The target is the YjbR protein from Actinopolymorpha, possibly just one domain of it. The site of interest is mostly helical, with acidic residues lying among small and hydrophobic ones, and the binder is a 124-residue nanobody.

Target sequence: MNSDQVRELAASFPGAEEYDHGGRPSFRVHGRPRFASGLDENGISLMPGEDAIREAVAEWPEICTEDWHGRRLVSVRVAYPRLPDAVVVELVTEAWAHRAPARLVRAYKARPAHEA

Starting nanobody: QVQLQQSGGGLVQAGGSLRLSCAASGRPLSLRTLGWFRQAPGKEREFVGGIRLALGRTTYADSVRGRFTISRDDAKATVYLQMNSLKPEDTAVYYCATSFRFFISRDEDDYDIWGQGTQVTVSS

Predicted starting complex, target first:
Amino acid sequence: MNSDQVRELAASFPGAEEYDHGGRPSFRVHGRPRFASGLDENGISLMPGEDAIREAVAEWPEICTEDWHGRRLVSVRVAYPRLPDAVVVELVTEAWAHRAPARLVRAYKARPAHEA
Amino acid sequence: QVQLQQSGGGLVQAGGSLRLSCAASGRPLSLRTLGWFRQAPGKEREFVGGIRLALGRTTYADSVRGRFTISRDDAKATVYLQMNSLKPEDTAVYYCATSFRFFISRDEDDYDIWGQGTQVTVSS
């Protein structure tokens, strides 16, 4: 995927909104803490939760980089041009689901399964 | 609606082996991951291990790594937990659960549909 496609994907989720953070596109749901930040042509930082971060880094150690705030594992920096498109979609979806209100996540789960 | 039916529990001596089954039925709605949890008497429910159903990748709690193996049979819509080198500390009710999440979560609150539970008892 290119940066325009990733930007469109991140904005496509229920309640998602883009805002400027440090001169780069970032994404949040209804003013809650961001689920994605620092989008540029080379990467994006995602907040999919500690379990997903550890799994992504273990599977793609040269493409995904952990980011720590003190002792908290907060985000993963993802070089999305080097990942399969399906994996990028999975990581951004997981990040949104981690930070979105429970009611939006439940409504999203109720959508027809297009990949089943 | 997806339903999970568990089987395979029981009593086994320390050092023994047991295989648990978790069979899915009904119309799947975005089933992406399956997790195994256990609850010993007087303790909180804890994560045991999980599987990403599309890719077959697995993750385990440190306490069971190297002894437990998760596998699947897609034709039977069934996930297995093979438990080897069992210890008395493994005695618990074991639960399987599914989530729409793509990545395995250790947080039980991320799971939507739960099996009924299966007792495993490991004697000294």

Every structure and every effect on binding here comes from computation, not experiment. Residues are numbered sequentially along each chain, without an antibody numbering scheme. Each round changes the template, meaning the best design so far. The first template is the starting nanobody, which has no reliably modelled position on the target.

## Round 1: F102K

How does F102K, in the binder's CDR3 loop, stack up against the template?

Prediction: behind it. The change trades an aromatic ring for a flexible, positively charged chain. Neither version settles on the target, so contacts cannot explain the drop.

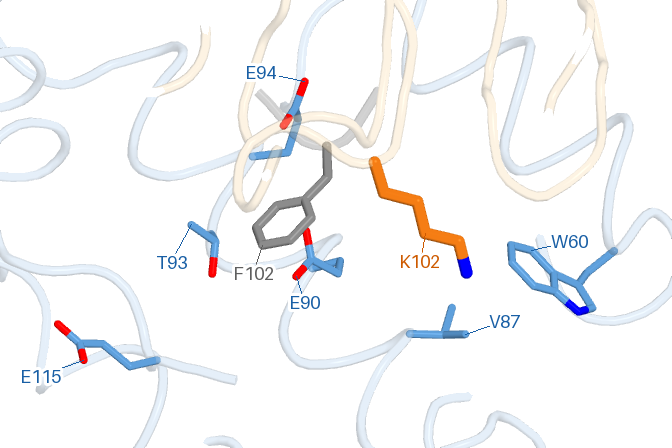
F102K near target W60, E90, T93 and E94, with the old side chain in gray, the new one in orange and target residues in blue. These views use one predicted model apiece and draw its polar contacts as dashes; the text goes by what most predictions agree on, which may be fewer bonds.

## Round 2: R106Y

What does R106Y, also in CDR3, do to binding?

Prediction: little or nothing. With either the charged arginine or the aromatic tyrosine, the binder's placement stays uncertain. The template is unchanged.

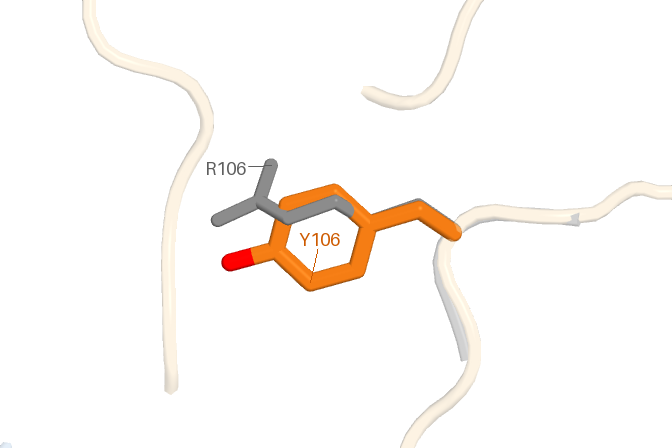
R106Y, with the old binder laid onto the new pose and no target residue close enough to draw.

## Round 3: D110N

Does D110N in CDR3 retain, exceed or fall short of the template's binding?

Prediction: it exceeds it. The binder now takes a defined position, in which N110 only grazes target K109. So faint a contact hardly explains the gain, though shedding a negative charge may help near an acidic surface. D110N joins the template.

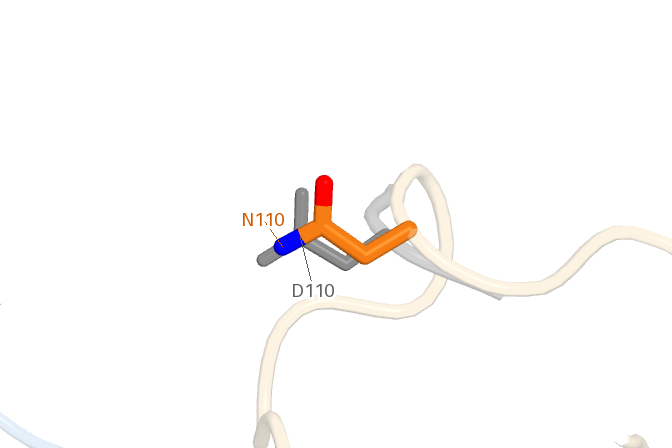
D110N, with no target residue close enough to draw.

## Round 4: F102M

Where does F102M stand against the new template?

Prediction: far behind it. Binder F102 now rests against target E90 and T93, and its backbone hydrogen-bonds to E94. With methionine, the binder loses its defined position. Both side chains are hydrophobic, so the flat, rigid shape of the ring may be what counts.

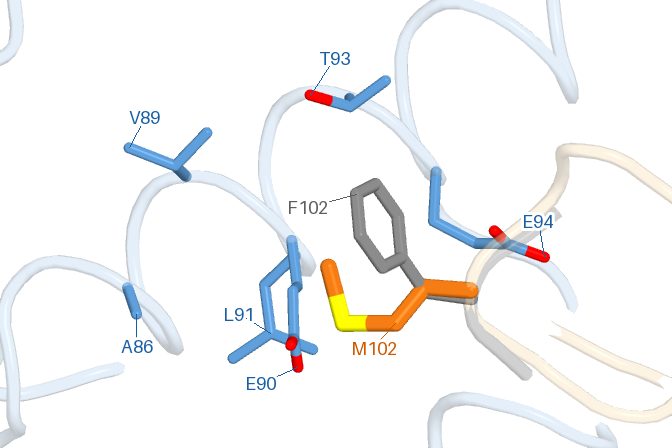
F102M laid onto the earlier design's pose, near target E90, L91, T93 and E94.

## Round 5: F100W and S105R

What happens to binding with F100W and S105R together in CDR3?

Prediction: it becomes much stronger. Binder F100 lies against target V105, Y108 and K109. The larger tryptophan keeps these and also reaches T93, A97 and H114. Binder S105 only brushes target D51, whereas arginine forms a salt bridge with E94 and a hydrogen bond to the backbone of P48.

Other contacts rearrange. Binder R32 gains a salt bridge with target E90, T59 gains a hydrogen bond to E55, and R57 moves from E55 to E59. Binder R52 gives up its salt bridges with E55 and E90. Wider coverage and a well-placed positive charge are both plausible benefits, but this round cannot separate them. Both changes enter the template.

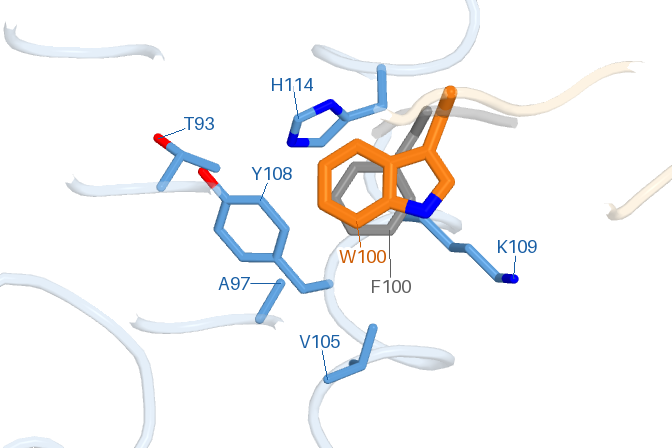
F100W among target T93, A97, V105, Y108, K109 and H114.

## Round 6: F102N

Does F102N match, beat or trail the template?

Prediction: it trails by a wide margin. In this template, binder F102 sits against target E90 and E94, still with its backbone bond to E94. The small, polar asparagine leaves the binder without a dependable placement. Asparagine has the same backbone groups, so the ring may be needed to hold the loop where that bond can form.

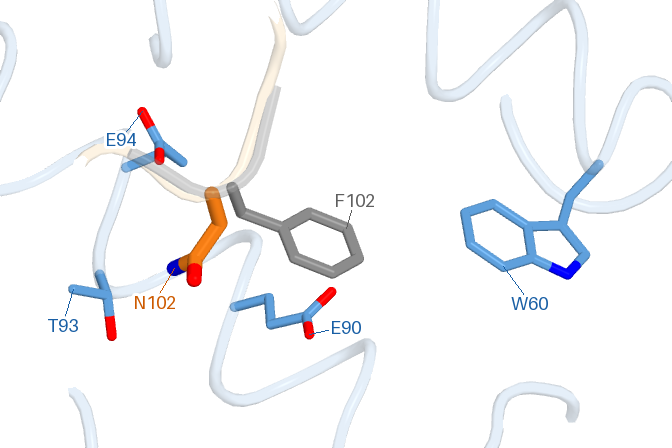
F102N near target W60, E90, T93 and E94.

## Round 7: F103V

How does F103V, at the next CDR3 position, compare with the template?

Prediction: far behind it. Binder F103 nestles among target A52, E55, A56, W60, L91 and E94, a hydrophobic patch edged by glutamates. With valine, the model no longer places the binder reliably. Valine is probably too short to fill that space.

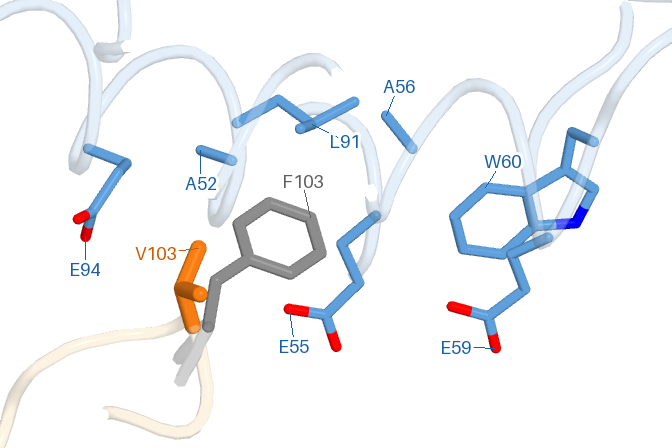
F103V near target A52, E55, A56, W60, L91 and E94.

## Round 8: R32N and W100V

What is the effect on binding of R32N in CDR1 combined with W100V in CDR3?

Prediction: it becomes much weaker. Asparagine lacks the charge behind R32's salt bridge with target E90, and valine has little of the surface that W100 spreads from target T93 to H114. The binder has no settled position afterwards. Either change, or both, could be responsible.

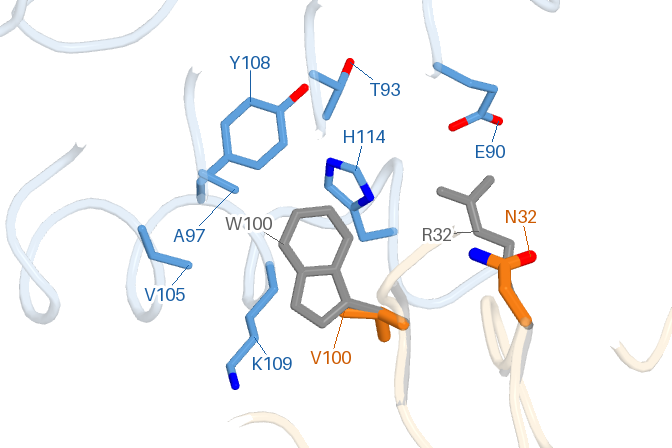
W100V and R32N laid onto the earlier design's pose, near target E90, T93, A97, Y108 and K109.

## Round 9: R32K and F102Y

Does the variant with R32K and F102Y keep, surpass or fall below the template's binding?

Prediction: it falls below it. Binder K32 preserves the salt bridge with target E90 and also leans against that residue. Y102 touches E90 and E94 and keeps the backbone bond, just as phenylalanine does. These contacts do not account for the decline, and neither change can be singled out.

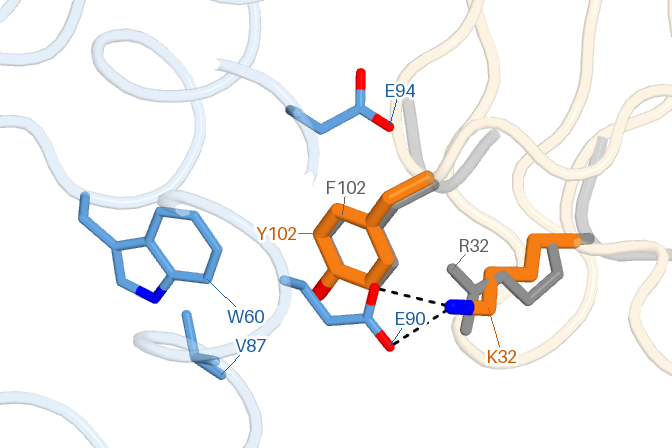
F102Y and R32K near target W60, V87, E90 and E94.

## Round 10: R105P

How does R105P measure up to the template?

Prediction: far behind it. The arginine's links to target E94 and the P48 backbone disappear, and proline makes no lasting contact in their place. The binder shifts, losing the hydrogen bonds from its T59 to target E55 and from its R101 to the E94 backbone. R105 looks like an anchor, although proline's constraint on the loop could add to the damage.

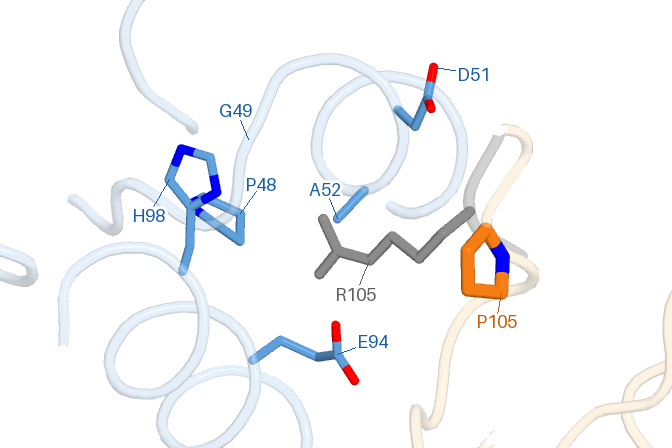
R105P near target P48, D51, A52 and E94.

## Round 11: R101Y

What does R101Y in CDR3 mean for binding?

Prediction: it becomes much stronger. Binder R101 lies against target E94, forming a salt bridge with it and a hydrogen bond to its backbone. Tyrosine gives up those bonds and rests against both E94 and K109. Binder F103 gains contact with E90 and a backbone bond to E94, and T59 settles against E55. Meanwhile, binder F102 loses its packing against E94, and D112 its salt bridge with K109.

A neutral ring may suit a spot between opposite charges better than arginine does, especially as binder R105 already pairs with E94. A salt bridge, then, is not always worth keeping. R101Y is carried forward.

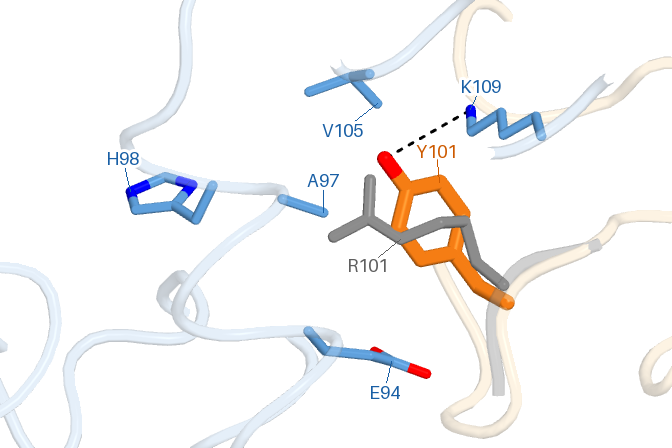
R101Y near target E94, A97, H98, V105 and K109.

## Round 12: F103L

Does F103L hold, improve on or fall short of the template's binding?

Prediction: it falls short. Leucine keeps the contacts with target A52, E55, A56 and E94, including the backbone bond, but misses W60, E90 and L91. Binder Y101 also loses K109, while the F102 contact with E94 and the D112 salt bridge return. As with valine, a smaller side chain seems to leave the patch underfilled.

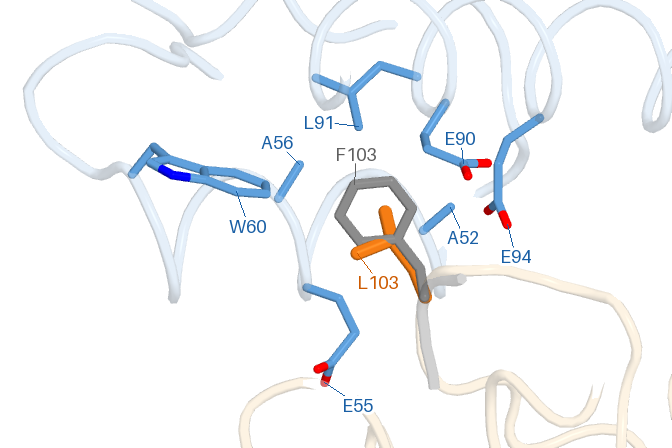
F103L near target A52, E55, A56, W60, E90, L91 and E94.

## Round 13: T59I

How does T59I, in CDR2, fare against the template?

Prediction: behind it. Binder T59 sits against target E55 and hydrogen-bonds to it. Isoleucine is similarly branched but has no hydroxyl, and it only skims E55. The lost hydrogen bond is the likely cost.

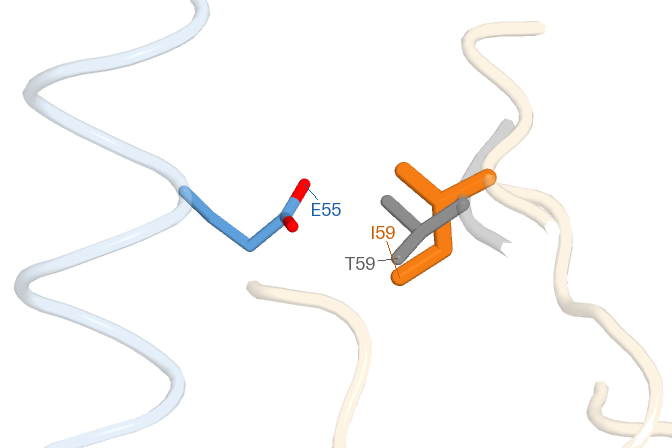
T59I beside target E55.

## Round 14: S30D and R32K

What consequence do S30D and R32K, both in CDR1, have for binding?

Prediction: essentially none. Binder S30 just brushes target A113, and aspartate finds no regular partner. K32 again keeps the salt bridge with E90. Elsewhere, binder D112 pairs with target K109, while Y101 loses K109 and F103 loses E90.

Lysine appears acceptable at position 32. That points toward F102Y as the problem in round 9, though the template and the accompanying change differ. Neither change is kept.

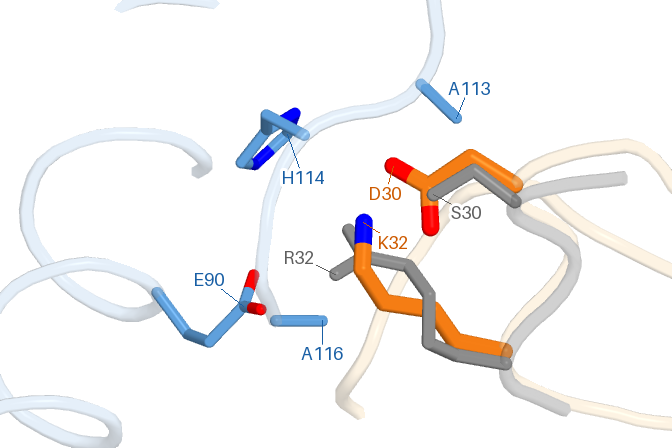
R32K and S30D near target E90, A113, H114 and A116.

## Round 15: R32Y

Does R32Y retain, exceed or fall short of the template's binding?

Prediction: it falls far short. Tyrosine loses the salt bridge with target E90 and makes no consistent contact of its own. Binder R52 pairs with E90 instead, and F102 gains T93 and E94, but contacts slip between binder T59 and target E55, Y101 and K109, and F103 and A56. Alongside the lysine results, this suggests that position 32 needs a positive charge.

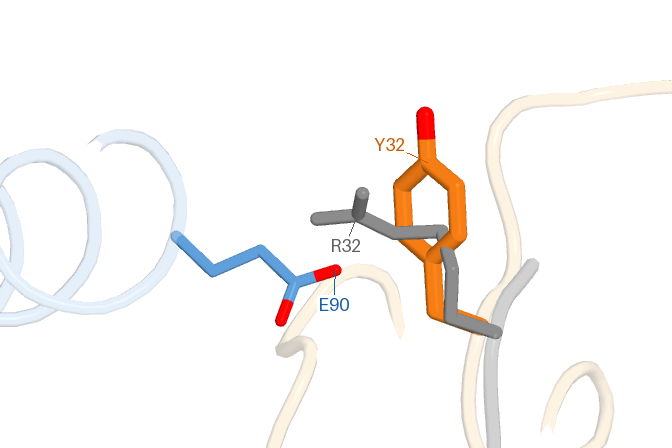
R32Y near target E90.

## Round 16: S30R

How does S30R stack up against the template?

Prediction: roughly level. Arginine lies against target A113, which serine only grazes, but alanine offers no charge to pair with. Position 30 seems peripheral, and serine stays.

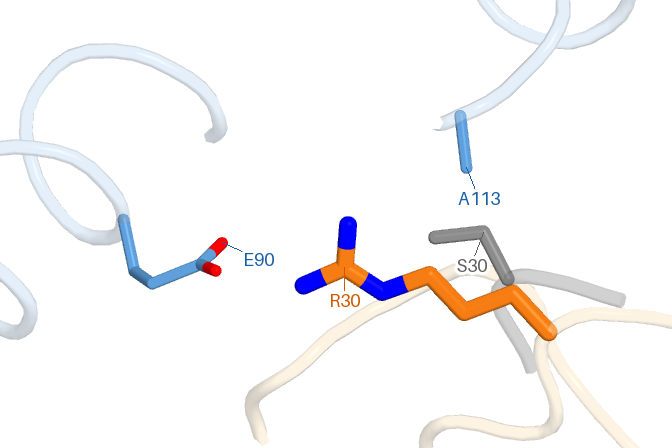
S30R near target E90 and A113.

## Round 17: F103Y and I104Y

How does binding respond to F103Y and I104Y together in CDR3?

Prediction: it becomes much weaker. Binder Y103 still touches target A52, E55, L91 and E94, but loses A56, W60, E90 and the backbone bond to E94. Binder I104 has only glancing contact with D51 and E55, whereas Y104 lies against E55 and hydrogen-bonds to it.

Binder R52, Y101 and F102 pick up contacts with target E55, A97 and T93 respectively, but the salt bridges from R32 to E90 and from R57 to E59 break. The hydroxyl at 103 may fit the hydrophobic patch poorly, or the bulk at 104 may displace the loop. Neither is tested alone.

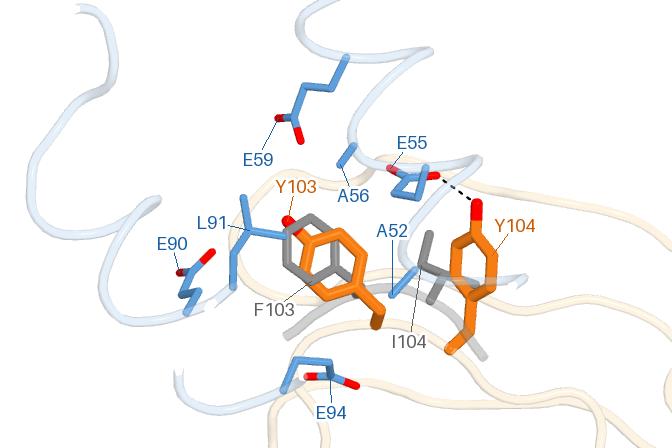
F103Y and I104Y near target A52, E55, A56, E59, L91 and E94.

## The final design

The best design is the template from round 11, carrying F100W, R101Y, S105R and D110N. It is predicted to bind far better than the starting nanobody, with a confidently modelled interface.

Final nanobody: QVQLQQSGGGLVQAGGSLRLSCAASGRPLSLRTLGWFRQAPGKEREFVGGIRLALGRTTYADSVRGRFTISRDDAKATVYLQMNSLKPEDTAVYYCATSWYFFIRRDEDNYDIWGQGTQVTVSS

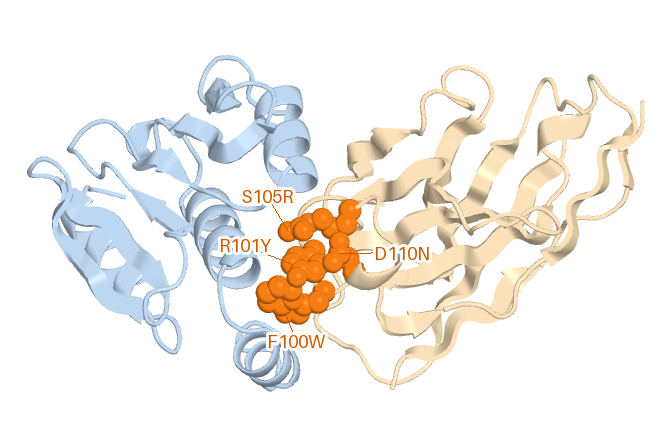
The whole final complex, with the target in pale blue, the binder in pale orange and side chains that differ from the start as orange spheres.

## What this target wants

The predictions favor a run of aromatic residues in CDR3. Binder W100 covers target T93, A97, Y108 and K109, and Y101 lies between E94 and K109. F102 rests on E90, while F103 fills the patch around A52, A56, W60 and L91. Both phenylalanines also hydrogen-bond to target E94 through their backbones, and no replacement tried for either does as well.

Around this core, the predictions favor positive charges and hydrogen-bond donors facing the target's acids. These are arginine, or probably lysine, at binder position 32 for E90, arginine at 105 for E94 and the P48 backbone, and threonine at 59 for E55. Binder R52 and R57 pair with target E59 and R106 contacts D51, though their importance in this interface is untested. Neutral asparagine is preferred to aspartate at binder position 110, and position 30 appears tolerant.

The changes to avoid, by these predictions, are non-aromatic side chains at 102 or 103, loss of the charge at 32, proline at 105 and loss of the hydroxyl at 59. Even on this acidic surface, a positive charge seems to help only where it is well placed.